# A nanobody against an ArsR family regulator from Saprospira

The binder covered a surface built from two β-strands and the neighbouring helix ends and loops of the target, an ArsR family transcriptional regulator from Saprospira. Histidines and small nonpolar side chains lay there alongside several glutamates. Every structure and binding outcome described here was computed, not measured.

Target sequence: MPTPVNKSYHFSDQETEIQFQFKDLRKIVLDLRALNHELRQKIVQLLLANGPMTVTQLYVKLRIEQSVASQHLAILRKANIVVAEREGKFIHYHIHQEQLEAVKALLLGLQ

Starting nanobody: EVQLVESGGGLVQAGGSLRLSCVASGIAVDRLSAAWYRQPPGNERDWVATIYKTDLNYADSVKGRFTVSRDNAKNTLYLQMNSLEPEDTATYYCWDFKRDIWGQGTLVTVSS

Computed backbone of the complex, before any changes:
């Protein structure tokens, strides 16, 4: 029921044809939204300063509950901004540097 | 069983270069998810760099001076350290953060 429904923007000038595919635009927005939260920015800052960290190390330093840290890490992981690594006892999260730089470049290009 | 052994530490003058090695056994180095850490005398361990597949990440204090690379033939991870400063003096460790396995470390001393 809600309006508006999905919209595509299409520049139909044949000499300058610029198309936004909805799936590409939606992914870009979701990636940017993953960084548009104070707590997720703090998580990224900790990982950039300290390298790979466990959920426990993160929630202790941030003074938040484990379930909250896990939820925000899942959002960052879905946007491919962090990677989870495990074969041993603990899962270590680390920054996916290429993706973080790509998202930052998009943000700077919008300003 | 995965084991990591660091080597190549020593005394070097400020401005100099040094290459550290982390020899892996029990795992191919191109499958290794690894990080370099360092512990300055009397201080906590500081993160230096991470290598994950082809993705490289460096602490701000070492960007542009340190480079991580692999040598698959020798099954070795390298840390190339250039433009060394006295503040780089530390014991350097490699860490398989996927398996939580640390090497024993190699001491680097940078003199004025």
């Amino acid at each position: 029921m809600p309006t508006p429904v999905n919209k595509s923007y299409h520049f139909s000038d044949q000499e300058t044809e610029i198309q936004f595919q909805f799936k590409d635009l939606r992914k870009i927005v979701l990636d940017l939204r993953a960084l548009n939260h104070e707590l997720r920015q703090k998580i990224v800052q900790l990982l950039l300063a300290n390298g790979p960290m466990t959920v426990t190390q993160l929630y202790v330093k941030l003074r938040i509950e484990q379930s909250v840290a896990s939820q925000h890490l899942a959002i960052l992981r879905k946007a491919n901004i962090v990677v989870a690594e495990r074969e041993g006892k603990f899962i270590h999260y680390h920054i996916h540097q290429e993706q973080l730089e790509a998202v930052k470049a998009l943000l700077l290009g919008l300003q | 069983e995965v084991q990591l052994v660091e080597s190549g530490g020593g005394l070097v003058q400020a401005g100099g270069s040094l290459r550290l090695s982390c020899v892996a056994s029990g795992i191919a180095v191109d499958r290794l998810s690894a990080a370099w850490y360092r512990q300055p005398p009397g201080n906590e361990r500081d993160w230096v760099a991470t290598i994950y597949k082809t993705d490289l990440n460096y602490a701000d204090s070492v960007k542009g001076r340190f480079t991580v690379s692999r040598d698959n033939a020798k099954n070795t991870l390298y840390l190339q350290m250039n433009s060394l400063e006295p503040e780089d003096t530390a014991t350097y460790y490699c860490w398989d953060f996927k398996r939580d396995i640390w090497g024993q470390g190699t001491l680097v001393t940078v003199s004025s």

Numbering is sequential along each chain and follows no antibody scheme. Residues belong to the binder unless marked as the target's.

At the start, framework Trp47 rested on target Leu48 through Gly51. CDR2 reached from target Val83 and His94 to the helix beginning at target Gln97, while CDR3 ran along target Glu85 through Gly88.

## The strands and their borders

Round 1, Tyr52His/Phe97Val, was predicted to impair binding severely. Tyr52 in CDR2 had covered target Val83, Glu85 and His94, and Phe97 in CDR3 had met target Pro52, Glu85 and His94. The variant could not be placed reliably, perhaps because the smaller side chains left this patch poorly covered.

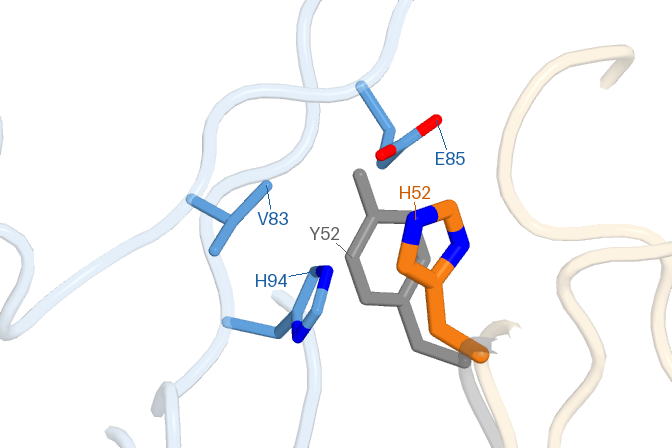
Tyr52His is overlaid on the earlier pose, with the old side chain gray, the new one orange, and target Val83, Glu85 and His94 blue. Dashes in these pictures mark polar contacts in a single prediction; only those that persist from model to model count as bonds in the text.

With Leu56Met/Lys98Asp in round 2, predicted affinity decreased sharply. Leu56 in CDR2 had only grazed target Gln97, whereas Lys98 in CDR3 had lain against target Arg86 and Glu87. No dependable pose emerged, but an aspartate there might be repelled by the target's glutamates.

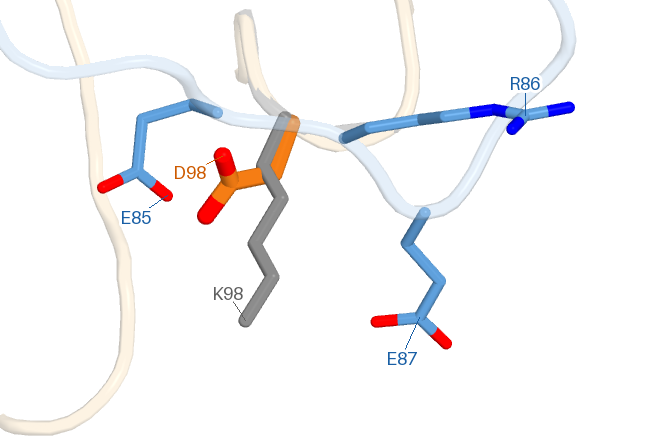
Lys98Asp is overlaid on the earlier pose beside target Glu85, Arg86 and Glu87.

Round 3, Ser33Gln/Asn57Ser, gave a better predicted binder and replaced the starting design as the running best. In CDR1, Gln33 leaned on target Glu85, which serine had hardly reached, and in CDR2, Ser57 kept the contact with target Gln97. Asp100 picked up target Phe90, while other CDR3 contacts with target Glu85 and Glu87 were lost. This mixed exchange did not clearly explain the gain.

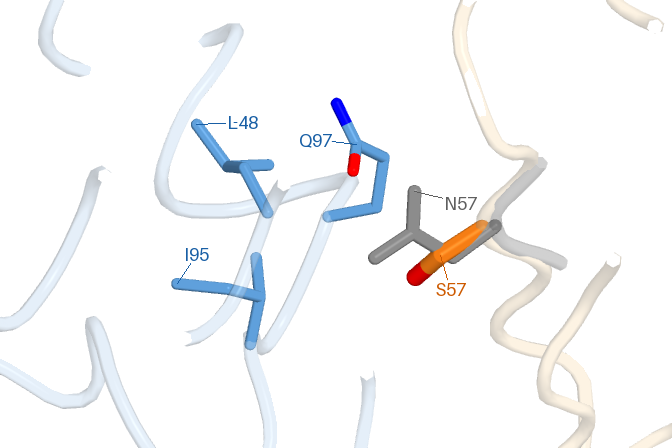
Asn57Ser is shown with target Leu48, Ile95 and Gln97.

Round 4 brought Gln33Ser/Trp95Thr, which increased predicted affinity and was carried forward. The restored Ser33 hydrogen-bonded to target Glu85. In CDR3, Trp95 had touched target Pro52 and His92, but Thr95 made no lasting contact. Phe97 regained target Glu85 and Arg99 regained target Glu87, although Tyr37 and Tyr52 lost hydrogen bonds and Asp100 left target Phe90. Removing the bulky indole may have let CDR3 settle differently, but neither replacement was tested alone.

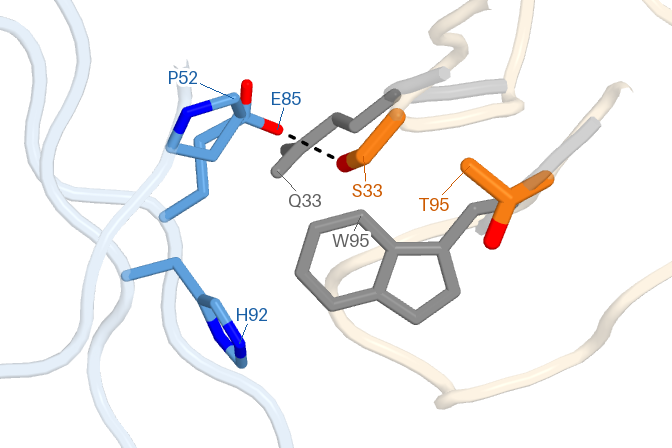
Gln33Ser/Trp95Thr is shown with target Pro52, Glu85 and His92.

## The helix start and the acidic strand

Ser33Lys/Asp55Thr, in round 5, made a far poorer predicted binder, with no trustworthy pose. Asp55 in CDR2 had hydrogen-bonded to the backbone of target Gln97 and Glu98. Aspartate often suits the exposed amides at the start of a helix, which may outweigh the like charge of target Glu98. Losing the bond from Ser33 to target Glu85 could also have mattered.

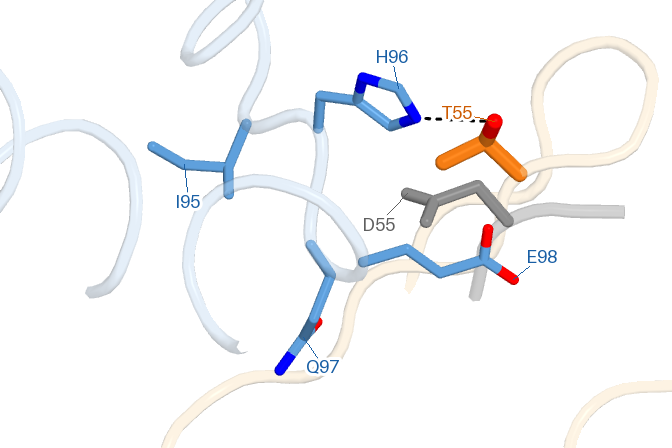
Asp55Thr is shown with target Ile95, His96, Gln97 and Glu98.

In round 6, Ser57Asn/Arg99Tyr decreased predicted affinity greatly. Asn57 exchanged contact with target Gln97 for a hydrogen bond to the backbone of target Ile95. In CDR3, Tyr99 met target Gly88, where arginine had met target Glu87. Tyr52 recovered its bond to target Glu85, but Asp55 lost its bond to the backbone of target Glu98. The new bonds may not have repaid disturbing Asp55 and removing a positive charge.

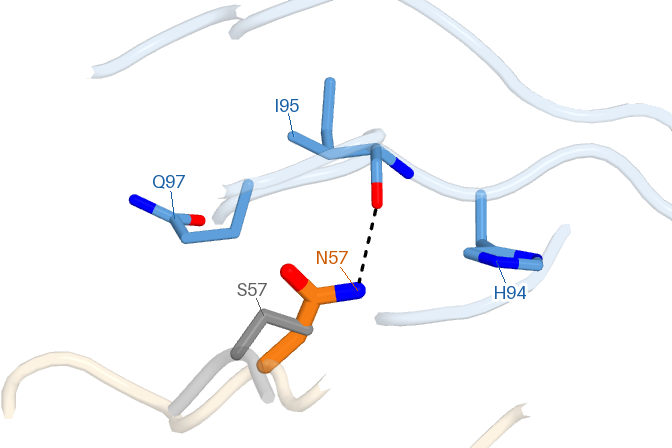
Ser57Asn is shown with target His94, Ile95 and Gln97.

## Around target Pro52 and His94

Round 7 tried Ser33Phe/Thr50Ser, which was predicted to impair binding heavily. Phenylalanine could not supply the hydroxyl that had bonded to target Glu85, and serine trimmed a CDR2 side chain that had scarcely reached target Pro52 and His94. The pose was too uncertain to show which mattered.

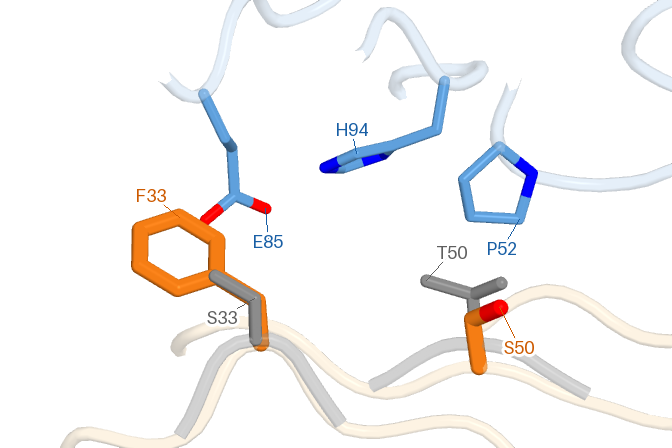
Ser33Phe/Thr50Ser is overlaid on the earlier pose near target Pro52, Glu85 and His94.

After Tyr52Glu/Leu56Phe in round 8, predicted affinity fell steeply and the binder had no reliable placement. Leu56 had been marginal to target Gln97, while Tyr52 had lain across target Val83, Glu85 and His94. Trading that ring for an acid plausibly cost packing and added repulsion.

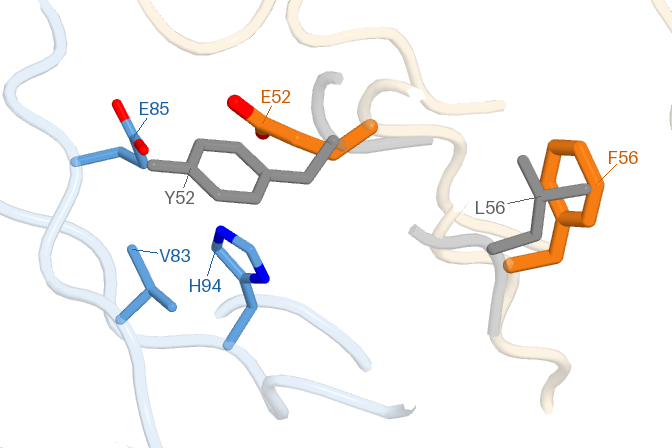
Tyr52Glu/Leu56Phe is shown with target Val83, Glu85 and His94.

Round 9, Ser57Pro/Phe97Gln, yielded a much poorer predicted binder, and its pose was unresolved. Phe97 had nestled among target Pro52, Glu85, His92 and His94, a site that probably favors a ring over a flexible amide. Proline may also have distorted CDR2 where Ser57 had touched target Gln97.

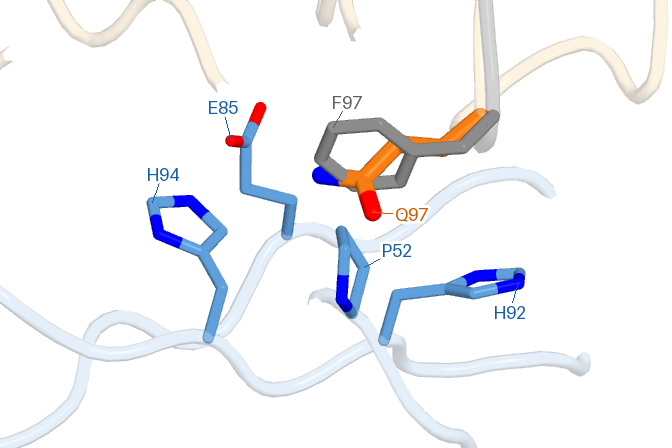
Phe97Gln is overlaid on the earlier pose among target Pro52, Glu85, His92 and His94.

Thr50Leu/Ala59Val, in round 10, was predicted to improve binding and became the running best. Leu50 pressed against target Pro52 and His94, which threonine had only brushed. Val59, also in CDR2, lightly touched target Leu48 and Ala49, where alanine had made no steady contact. Fuller nonpolar packing was the likely reason, though each replacement's share remained unknown.

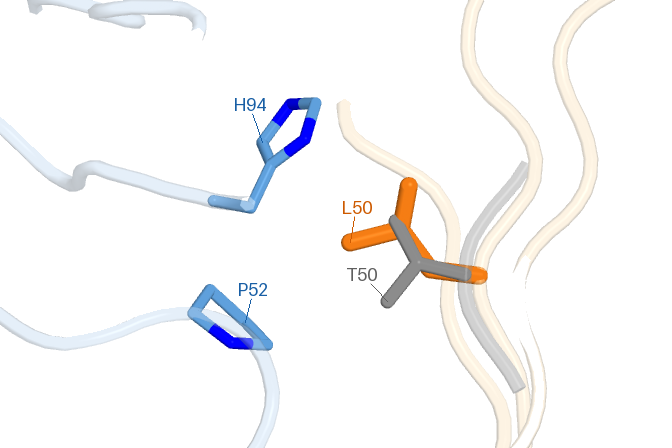
Thr50Leu is shown with target Pro52 and His94.

Round 11 introduced Leu50His/Tyr52Glu, and predicted affinity decreased drastically. Leucine's cover of target Pro52 and His94 gave way to a polar ring, and an acid replaced the tyrosine beside target Glu85. Either change could explain why no convincing pose was found.

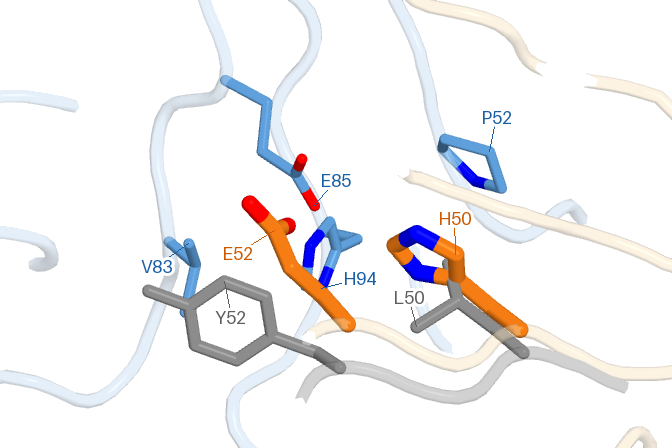
Leu50His/Tyr52Glu is overlaid on the earlier pose near target Pro52, Val83, Glu85 and His94.

## Across the CDR2 and CDR3 footprint

In round 12, Tyr52His/Lys98Gln produced a far poorer predicted binder. His52 hydrogen-bonded to target His94 but lacked tyrosine's broad packing. Lys98 had run along target Glu85 through Glu87, whereas Gln98 bonded to the backbone of target Glu85, Glu87 and Lys89. Meanwhile Asp55 shifted from target His96 and Gln97 toward target His94. The added hydrogen bonds apparently did not offset the lost packing, charge and helix contacts.

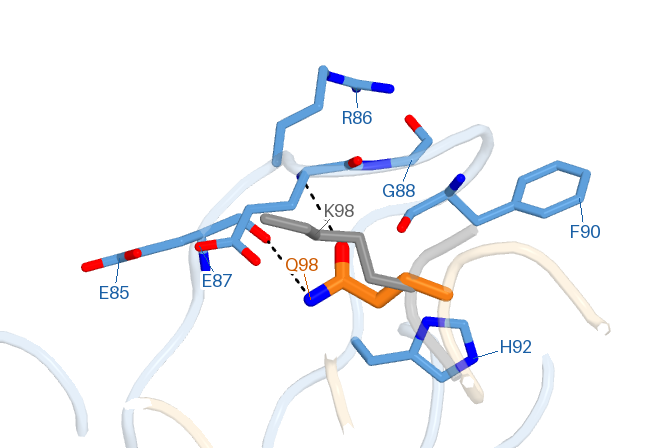
Lys98Gln is shown with target Glu85 through Gly88, Phe90 and His92.

Round 13, Asp55Thr/Ser57Glu, was predicted to impair binding greatly and left the pose undefined. It removed the aspartate that had bonded to the backbone of target Gln97 and Glu98, and put a longer, acidic side chain where serine had met target Gln97. A nearby negative charge seemed to be no substitute for Asp55.

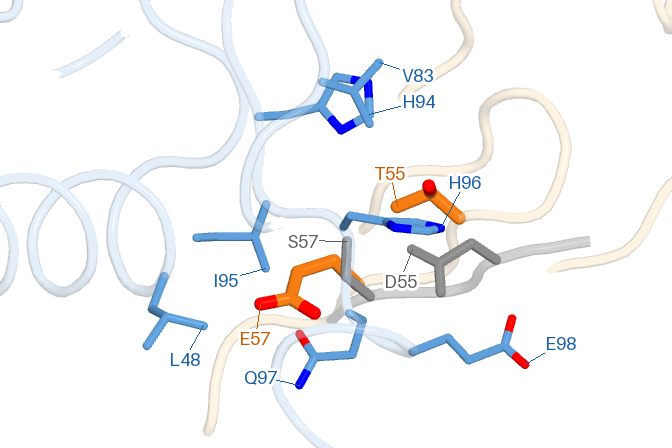
Asp55Thr/Ser57Glu is overlaid on the earlier pose near target Leu48, Val83 and His94 through Glu98.

With Lys98Tyr/Arg99His in round 14 came a large decrease in predicted affinity. Both basic residues had contacted target Glu87, and Lys98 had also touched target Glu85 and Arg86. Rings with little or no charge probably matched this acidic stretch less well, though no reliable pose was available to confirm it.

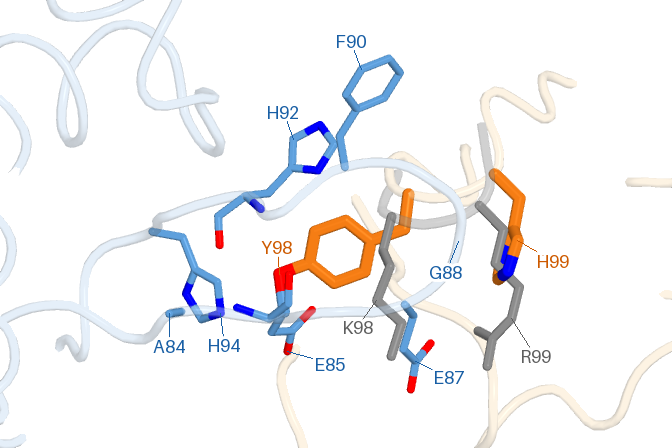
Lys98Tyr/Arg99His is shown with target residues including Glu85, Glu87, Phe90 and His92.

Leu50Ile/Tyr52Phe, in round 15, gave a much poorer predicted binder that could not be positioned with confidence. Isoleucine's earlier branch may have fitted target Pro52 and His94 less well, or the tyrosine hydroxyl may have mattered near target Glu85. Tyr52 had no hydrogen bond to the target in the running best, so the contacts did not readily explain so large a loss.

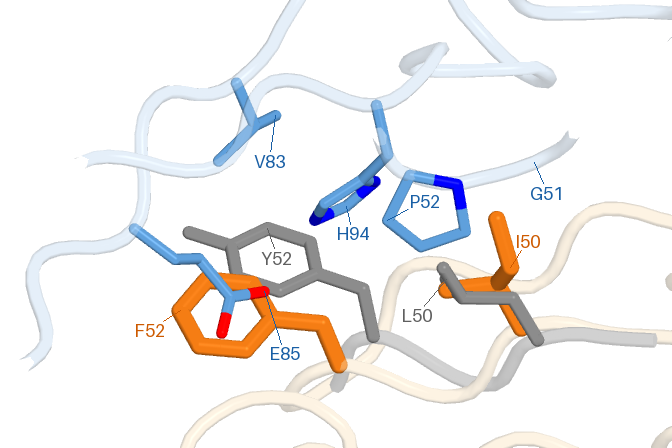
Leu50Ile/Tyr52Phe is overlaid on the earlier pose near target Gly51, Pro52, Val83, Glu85 and His94.

Round 16, Val59Phe/Phe97Tyr, was predicted to impair binding severely. It added bulk where Val59 had skimmed target Leu48 and Ala49, and a hydroxyl to the ring lying against target Pro52, Glu85, His92 and His94. Crowding at either site was possible, but the pose remained uncertain.

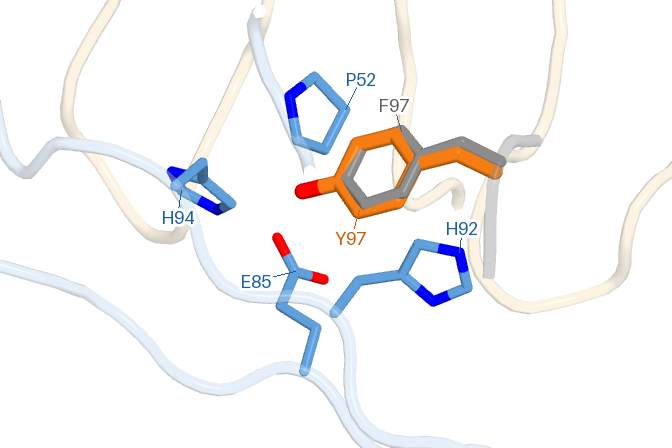
Phe97Tyr is overlaid on the earlier pose among target Pro52, Glu85, His92 and His94.

## The whole interface

The best design came from round 10 and differed from the start by Thr50Leu/Asn57Ser/Ala59Val/Trp95Thr. It was a far better predicted binder than the start, with a confidently modelled interface.

Final nanobody: EVQLVESGGGLVQAGGSLRLSCVASGIAVDRLSAAWYRQPPGNERDWVALIYKTDLSYVDSVKGRFTVSRDNAKNTLYLQMNSLEPEDTATYYCTDFKRDIWGQGTLVTVSS

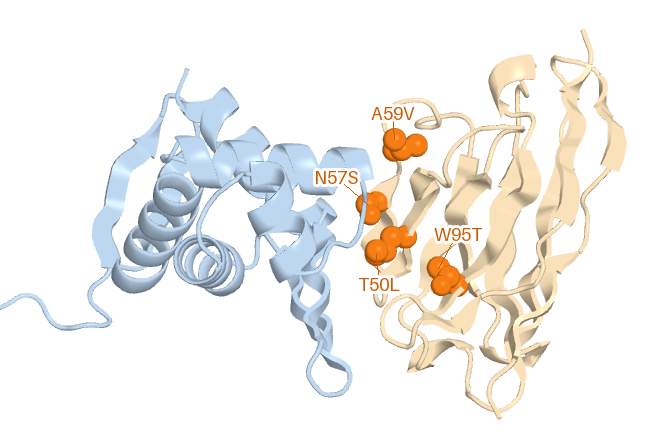
The final complex shows the target in pale blue and the binder in pale orange, with side chains that differ from the start as orange spheres.

Because replacements came in pairs, preferences at single positions remained inferences. The predictions favored a nonpolar and aromatic centre of Leu50, Tyr52 and Phe97 over target Pro52, Val83 and His94, with Trp47 alongside. Around it they favored a small hydroxyl at Ser33 for target Glu85, Asp55 at the start of the target helix, compact Ser57 beside target Gln97, and basic Lys98 and Arg99 along the acidic strand. Modest side chains sufficed at binder positions 59 and 95.

The predictions disfavored every pair that altered Tyr52 or Phe97, even conservatively, as well as those that removed Asp55 or either positive charge in CDR3. They also argued against gaining hydrogen bonds at the expense of these contacts.